Mutating a minibinder against a Sphingomonas PqqD family protein

The target is a PqqD family protein from an unclassified Sphingomonas, or possibly one domain of it. Its site consists mostly of strands and their connecting loops, which an 83-residue minibinder meets with two helices and a C-terminal loop.

Target sequence: MTQTIAAETLLSASPDAIMSDVDGEIMLICVTSGRYYGLDAVGSEIWRRLQEPIRFADLAQALKSHFRGDGSIIEREASDFVSKLADRGLVTSA

Starting binder: SKEEVVERLSRNALRLATIYRNTGNPVVYRILEDHFKLLREASGASEEEARRRLEELEREIAANVPGFKKVKPPGGFIYEFYQ

Here is the predicted structure of the unmutated complex.
Amino acid sequence: MTQTIAAETLLSASPDAIMSDVDGEIMLICVTSGRYYGLDAVGSEIWRRLQEPIRFADLAQALKSHFRGDGSIIEREASDFVSKLADRGLVTSA
Amino acid sequence: SKEEVVERLSRNALRLATIYRNTGNPVVYRILEDHFKLLREASGASEEEARRRLEELEREIAANVPGFKKVKPPGGFIYEFYQ
């Protein structure tokens, strides 16, 4: 089920997610679920930007400035990825 | 087996992450990073090489992380890998 993130939603990495940057790719572990994840380069870039609270609109704009490609595709993929992290307890929203 | 090595790495990583979340200890974080590095590289390493590296990391834990075995992760002992 795909969820759309509202532009004003304030997002940040969950305090339950512990990250390690292994040669430019991030590994995450959620200490409450006991699950861990490897992120690819794009996911790692998104995760780095979630270490401080950020509005989704600002995150999407930063990603459009960072990556080449169609901005609406970048925004949709960012929304999908953040939703997946939130479903796994790795991102909090306000 | 290599599966056993990966399982031990995963269990160690969960405990180290729990300790780091609770303490902020940068030495614990460094050892956690080394576990994640080996977890990522284990598929390309022989079982013997992966086990040797795991044993080195466990010696670092013993030397630098007092009370490691007494820490229980909040989620229990369920250890899973996702990509």

Every structure here is predicted, and every verdict on binding is computed from those structures rather than measured. Each step mutates the template, meaning the best design so far. Mutations are always in the binder, and target residues are marked as such.

1. What does Glu80→Leu/Tyr82→Val do in the C-terminal loop? Result: a predicted loss. In the template, Glu80 forms a salt bridge with target Arg35, Tyr82 lies against target Arg35 and Tyr37, and both make backbone hydrogen bonds to that strand. The variant cannot be placed reliably. Small hydrophobic side chains may suit this partly polar surface poorly.

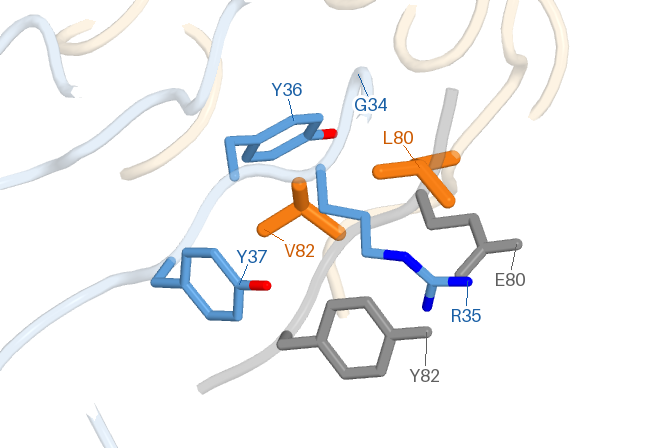
Glu80→Leu and Tyr82→Val near target Arg35, Tyr36 and Tyr37, with old side chains gray, new ones orange and target residues blue. Only one of the repeated predictions is pictured each time, with dashes for its possible hydrogen bonds; a bond that most other predictions lack is treated as absent in the text.

2. How does Ser10→Ala/Glu80→Thr, in the first helix and the loop, compare? Result: the modelled interaction is essentially unchanged. Ala10 still rests against target Tyr36 but lacks serine's hydrogen bond. Thr80 gives up the salt bridge and backbone pairing, only grazing target Tyr36 and Gly38. These polar contacts appear dispensable, and the template stays.

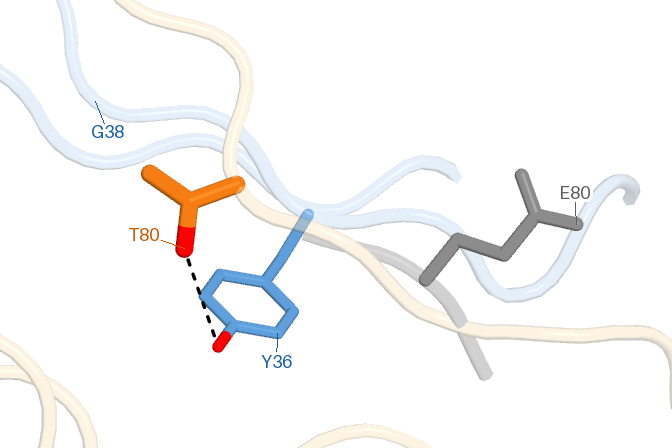
Glu80→Thr beside target Tyr36 and Gly38.

3. What follows from Phe36→Pro/Phe81→Leu, in the second helix and the loop? Result: the design is less likely to bind, by the model. Phe36 covers target Ser20, Met27 and Ile29, while Phe81 contacts target Tyr36. The variant's placement is uncertain. Proline removes a large hydrophobic ring and tends to break helices, making it the likelier cause.

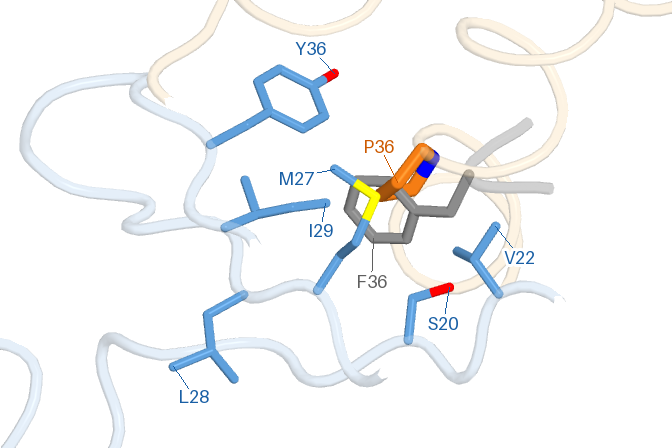
Phe36→Pro with target Ser20, Met27 and Ile29.

4. What is the effect of Arg21→Met/Phe36→Trp/Arg40→Lys/Tyr82→Phe, spanning both helices and the loop? Result: the predicted effect is negative, with no dependable binding arrangement. Methionine cannot keep Arg21's salt bridge to target Asp16. Arg40 pairs with target Glu25 and hydrogen-bonds to the backbone of target Val22 and Ile26, a network that lysine may struggle to span. The ring changes could also contribute.

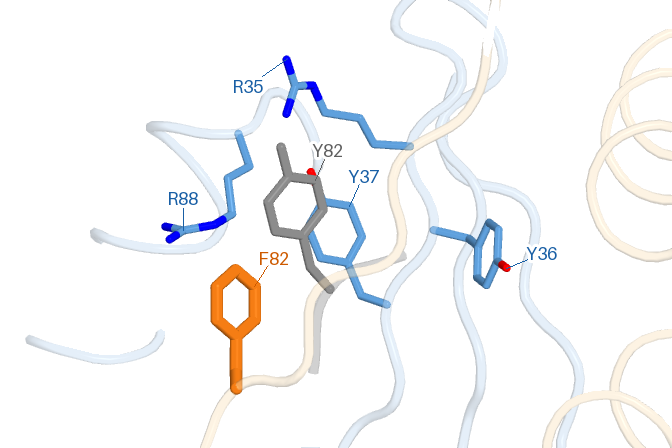
Tyr82→Phe near target Arg35, Tyr37 and Arg88.

5. What happens with Glu33→Asp/Glu80→Arg, in the second helix and the loop? Result: no appreciable predicted change, so the template stays. Asp33 hydrogen-bonds to target Ser20, which glutamate only skims. Arg80 keeps the backbone bond to target Tyr36 but puts positive charge beside target Arg35, and Leu39 loses contact with target Tyr36. These changes may offset one another.

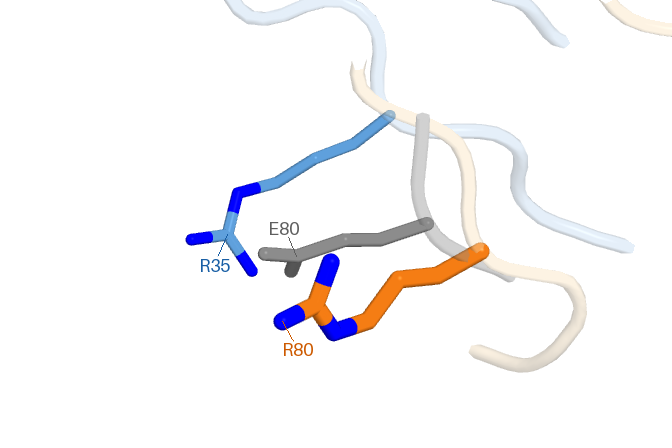
Glu80→Arg next to target Arg35.

6. How does Ala17→Ser/Glu80→Arg, in the first helix and the loop, fare? Result: a large predicted loss, and the model cannot settle on a placement. Ala17 sits against target Ile18, where a hydroxyl would bring polarity into a hydrophobic contact. Since Arg80 is tolerated in step 5, suspicion falls on serine, although Asp33 may be compensating in that step.

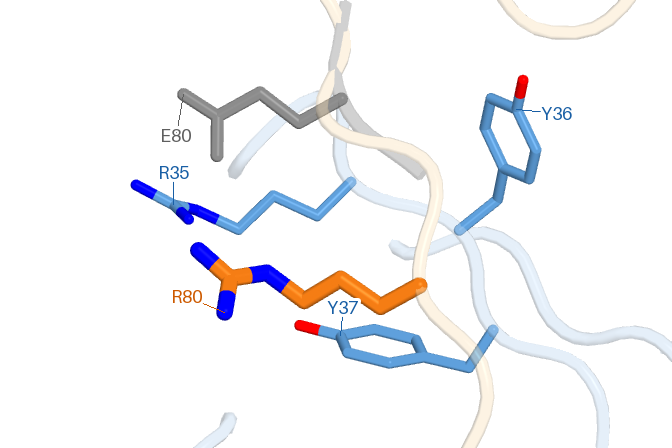
Glu80→Arg near target Arg35, Tyr36 and Tyr37.

7. What comes of Leu14→Ile/Phe36→His/Tyr82→His/Gln83→Arg, across both helices and the loop? Result: the modelled interaction gets weaker. Leu14 fits against target Ile29 and Gly34, and isoleucine branches differently. His36 offers a smaller, more polar ring to the target Met27 patch. Either could hurt, as could the loop mutations, but the uncertain complex cannot tell them apart.

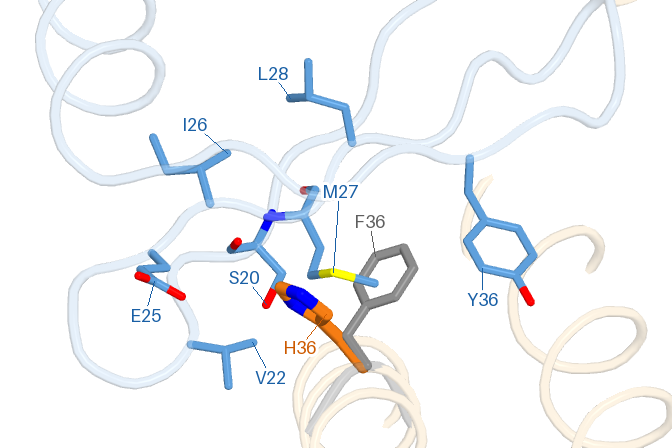
Phe36→His among target Ser20, Val22 and Met27.

8. What does the model make of Ala13→Val/Arg21→Pro/Phe36→Tyr/Glu80→Gln, in both helices and the loop? Result: the design is far less likely to bind, by the model, and its position is unresolved. Ala13 only brushes target Ile29, yet valine may crowd that spot. Pro21 removes the charge facing target Asp16 and could distort the first helix, while Tyr36 adds a hydroxyl to a largely hydrophobic contact.

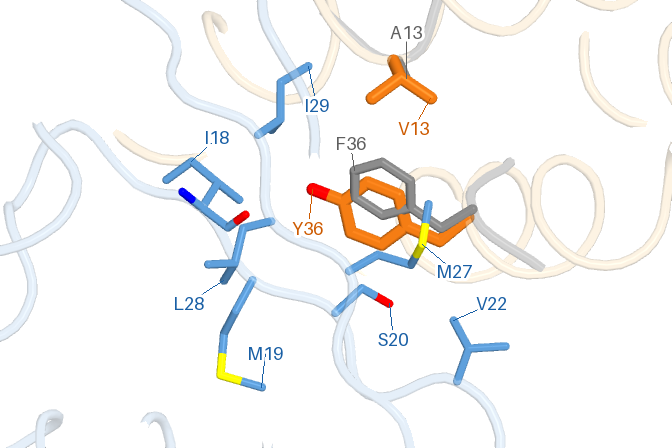
Phe36→Tyr and Ala13→Val near target Ile18, Met27 and Ile29.

9. Where does Glu33→Thr/Tyr82→Gln, in the second helix and the loop, lead? Result: a predicted gain, making this the template. Thr33 hydrogen-bonds to target Ser20, and Tyr29 now leans on that serine too. Gln82 retains contact with target Arg35 and Tyr37 and the backbone bond to target Tyr36, though not to target Gly38. Removing a negative charge near target Asp21 may help, but neither mutation is tested alone.

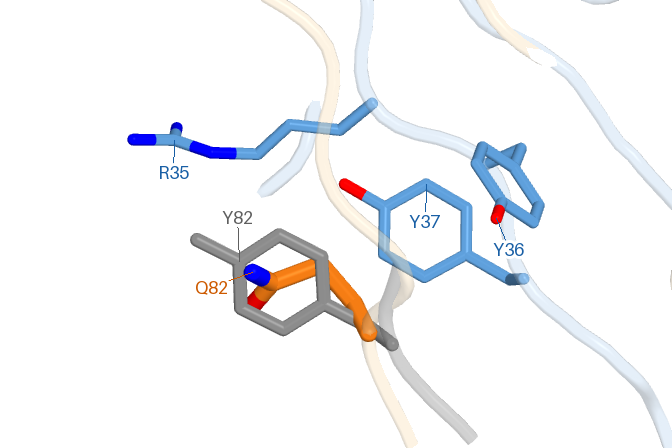
Tyr82→Gln beside target Arg35, Tyr36 and Tyr37.

10. What does Phe36→Leu/Pro74→Met do in the second helix and the loop? Result: the predicted effect is strongly negative, leaving no trustworthy placement. In this template, Phe36 reaches target Ser20, Met27, Ile29 and Tyr36, and Pro74 rests on target Val31 and Thr32. Leucine may cover too little surface, and methionine may loosen a loop that proline stiffens.

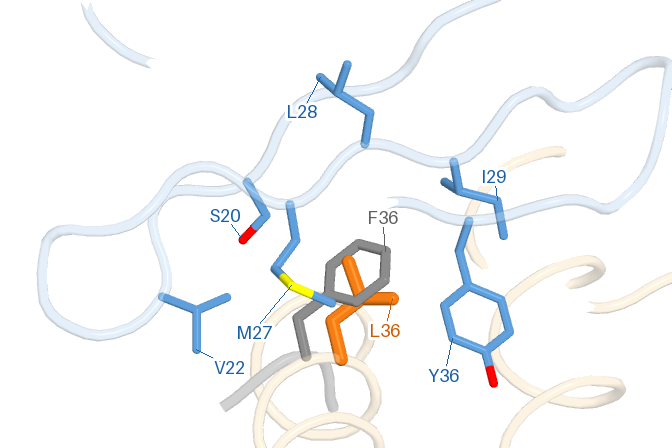
Phe36→Leu with target Ser20, Met27, Ile29 and Tyr36.

11. How does Tyr29→Arg/Tyr79→His, in the second helix and the loop, compare? Result: the modelled interaction gets stronger, and both mutations are kept. Arg29 trades contact with target Ser20 for a hydrogen bond to the backbone of target Met19, while Thr33 settles against that serine. His79 contacts target Tyr36 instead of target Gly34. A hydrogen-bond donor plausibly suits the exposed strand edge.

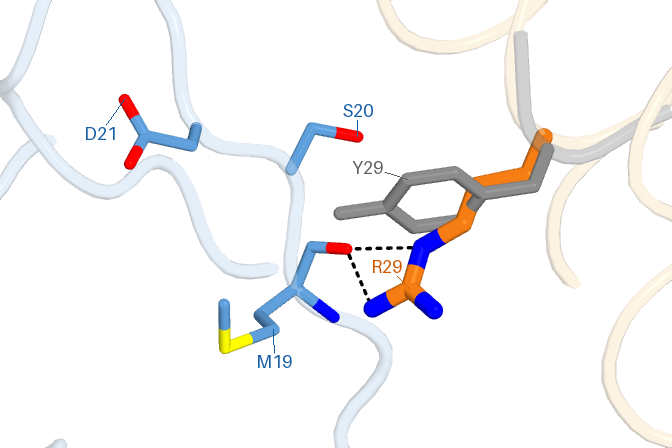
Tyr29→Arg along target Met19, Ser20 and Asp21.

12. What follows from Ala13→Phe/Gln83→Leu, in the first helix and at the C-terminus? Result: a large predicted loss, with the binder's location unclear. Ala13 makes only glancing contact with target Ile29, as Gln83 does with target Gly38 and Asp40. Light contact need not mean spare room: as with valine in step 8, a bigger residue at 13 may push the helix away.

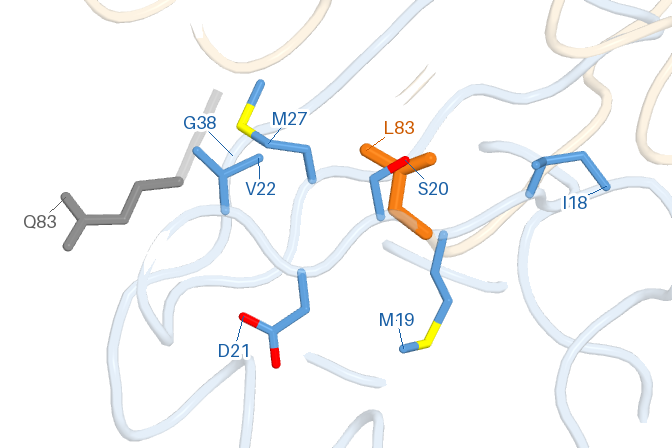
Gln83→Leu, with target Met27 and Gly38 among the residues drawn.

13. What is the effect of Arg21→Lys/Tyr29's replacement Arg29→His/Thr33→His/Gln82→Arg, in both helices and the loop? Result: the design is more likely to bind, by the model, and becomes the template. Where Arg21 now touches only target Ile18, Lys21 adds a salt bridge to target Asp16, a hydrogen bond to the target Pro15 backbone and contact with target Val31. Both histidines preserve their predecessors' hydrogen bonds, with His29 also touching target Ser20 and His33 reaching target Val22. Arg82 loses glutamine's bonds to target Gly38 and Arg88, and target Tyr36 loses Ser10's hydrogen bond and Phe36's contact. The new helix contacts probably outweigh these losses.

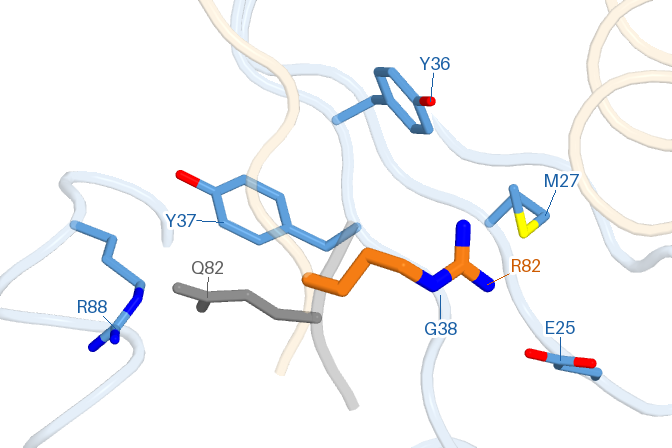
Gln82→Arg near target Tyr37, Gly38 and Arg88.

14. What happens with Ile78→Ser/Phe81→Pro, both in the loop? Result: the predicted effect is positive, and both mutations carry forward. Ile78 lies against target Arg35 and Phe81 skims target Tyr36, whereas neither replacement makes lasting contact. The contacts do not explain the gain.

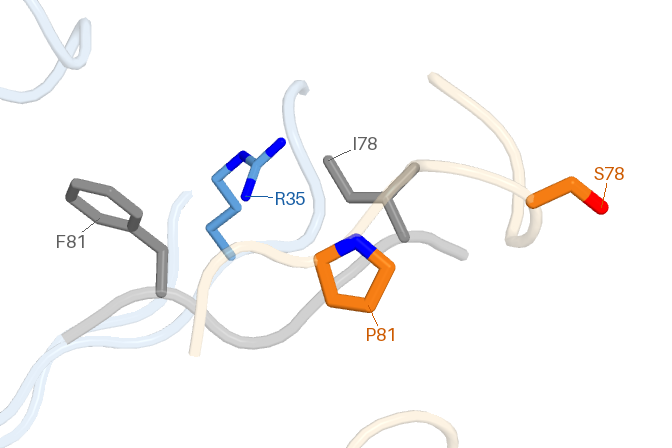
Ile78→Ser and Phe81→Pro near target Arg35.

15. How does Gly75→Asp/Gln83→Leu, in the loop and at its end, fare? Result: the modelled interaction gets weaker. Leu83 extends glutamine's contact with target Tyr37 to target Leu39, Phe81 and Arg88, and gains a backbone bond to target Gly38. New polar contacts appear elsewhere too. However, Asp75 loses glycine's light touch on target Val31 and Thr32, Pro74 leaves target Val31, and Arg40 leaves target Met27. The added contacts may come at the expense of the existing fit.

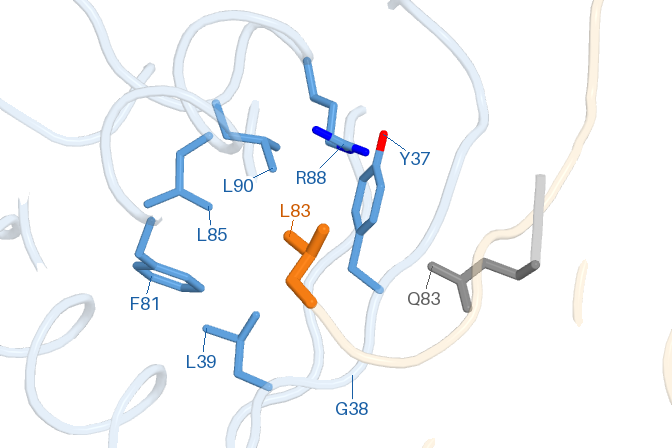
Gln83→Leu with target Tyr37, Leu39, Phe81 and Arg88.

16. What comes of Lys21→Asn/Arg40→Met/Pro74→Tyr/Glu80→Arg, in both helices and the loop? Result: a large predicted loss, without a credible placement. Met40 can supply neither arginine's salt bridge to target Glu25 nor its hydrogen bond to the target Val22 backbone. Asn21 is short and uncharged opposite target Asp16, and Tyr74 replaces the compact ring on target Val31 and Thr32. Glu80 hardly meets target Arg35 by now, so its mutation probably matters least.

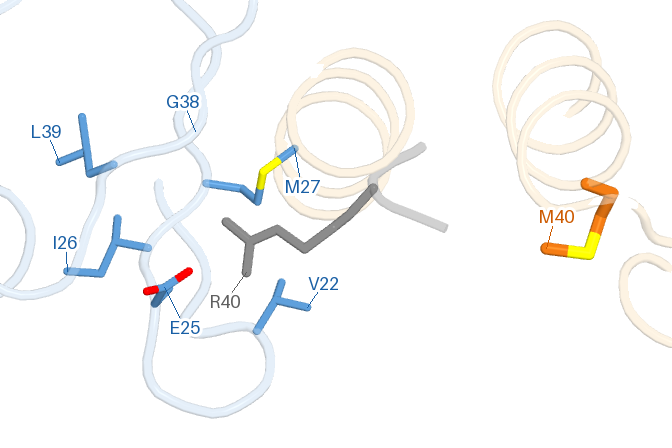
Arg40→Met near target Val22, Glu25 and Met27.

17. What does Lys21→Tyr/Gly75→Ile do in the first helix and the loop? Result: the modelled interaction gets much weaker. Tyr21 hydrogen-bonds to target Asp16 and still touches target Ile18 and Val31, while Ile75 grazes target Thr32 and Ser33. The binder shifts, separating Ser10 from target Tyr36, Leu14 from target Val31 and Phe36 from target Leu28. Extra bulk at either position may lever it out of place.

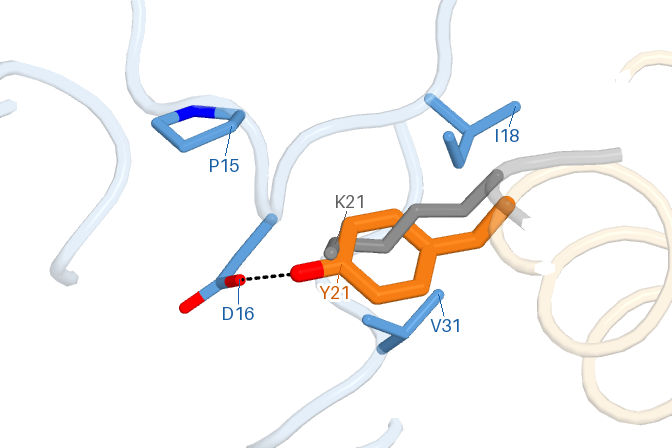
Lys21→Tyr beside target Asp16, Ile18 and Val31.

The best design is the one from step 14. It is far more likely to bind than the start, by the model, and its interface is predicted with confidence. It carries Arg21→Lys/Tyr29→His/Glu33→His/Ile78→Ser/Tyr79→His/Phe81→Pro/Tyr82→Arg.

Final binder: SKEEVVERLSRNALRLATIYKNTGNPVVHRILHDHFKLLREASGASEEEARRRLEELEREIAANVPGFKKVKPPGGFSHEPRQ

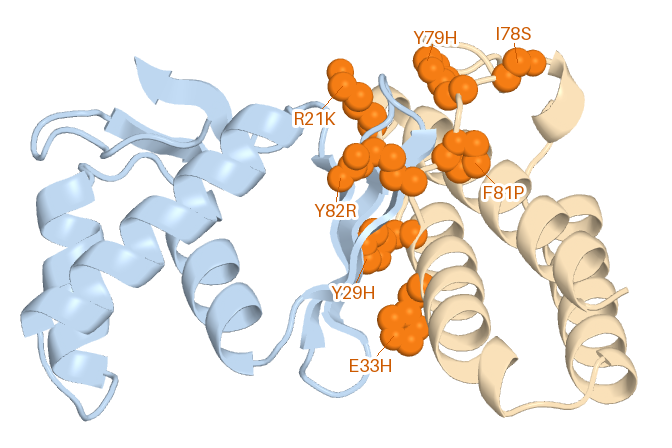
The final complex, with the target pale blue, the binder pale orange and side chains that differ from the start as orange spheres.

What does this target want from a binder? Because the mutations come in groups, each preference is an inference. The predictions favor a hydrophobic centre, with Phe36 over target Met27, Leu28 and Ile29, Leu14 against target Ile29 and Val31, and small alanines at 13 and 17. Around it they favor Arg40 opposite target Glu25, Lys21 by target Asp16 and Ile18, and hydrogen-bond donors such as histidine at 29 and 33, along the strand from target Met19 to Val22. In the loop they favor Pro74 and Gly75 beside target Val31 and Thr32, while positions 78 to 82 accept several changes and need no salt bridge to target Arg35. The changes to avoid, by the same predictions, are replacing Phe36 or Arg40, putting proline in the helices, adding polarity at 17, and adding bulk at 13 or 75.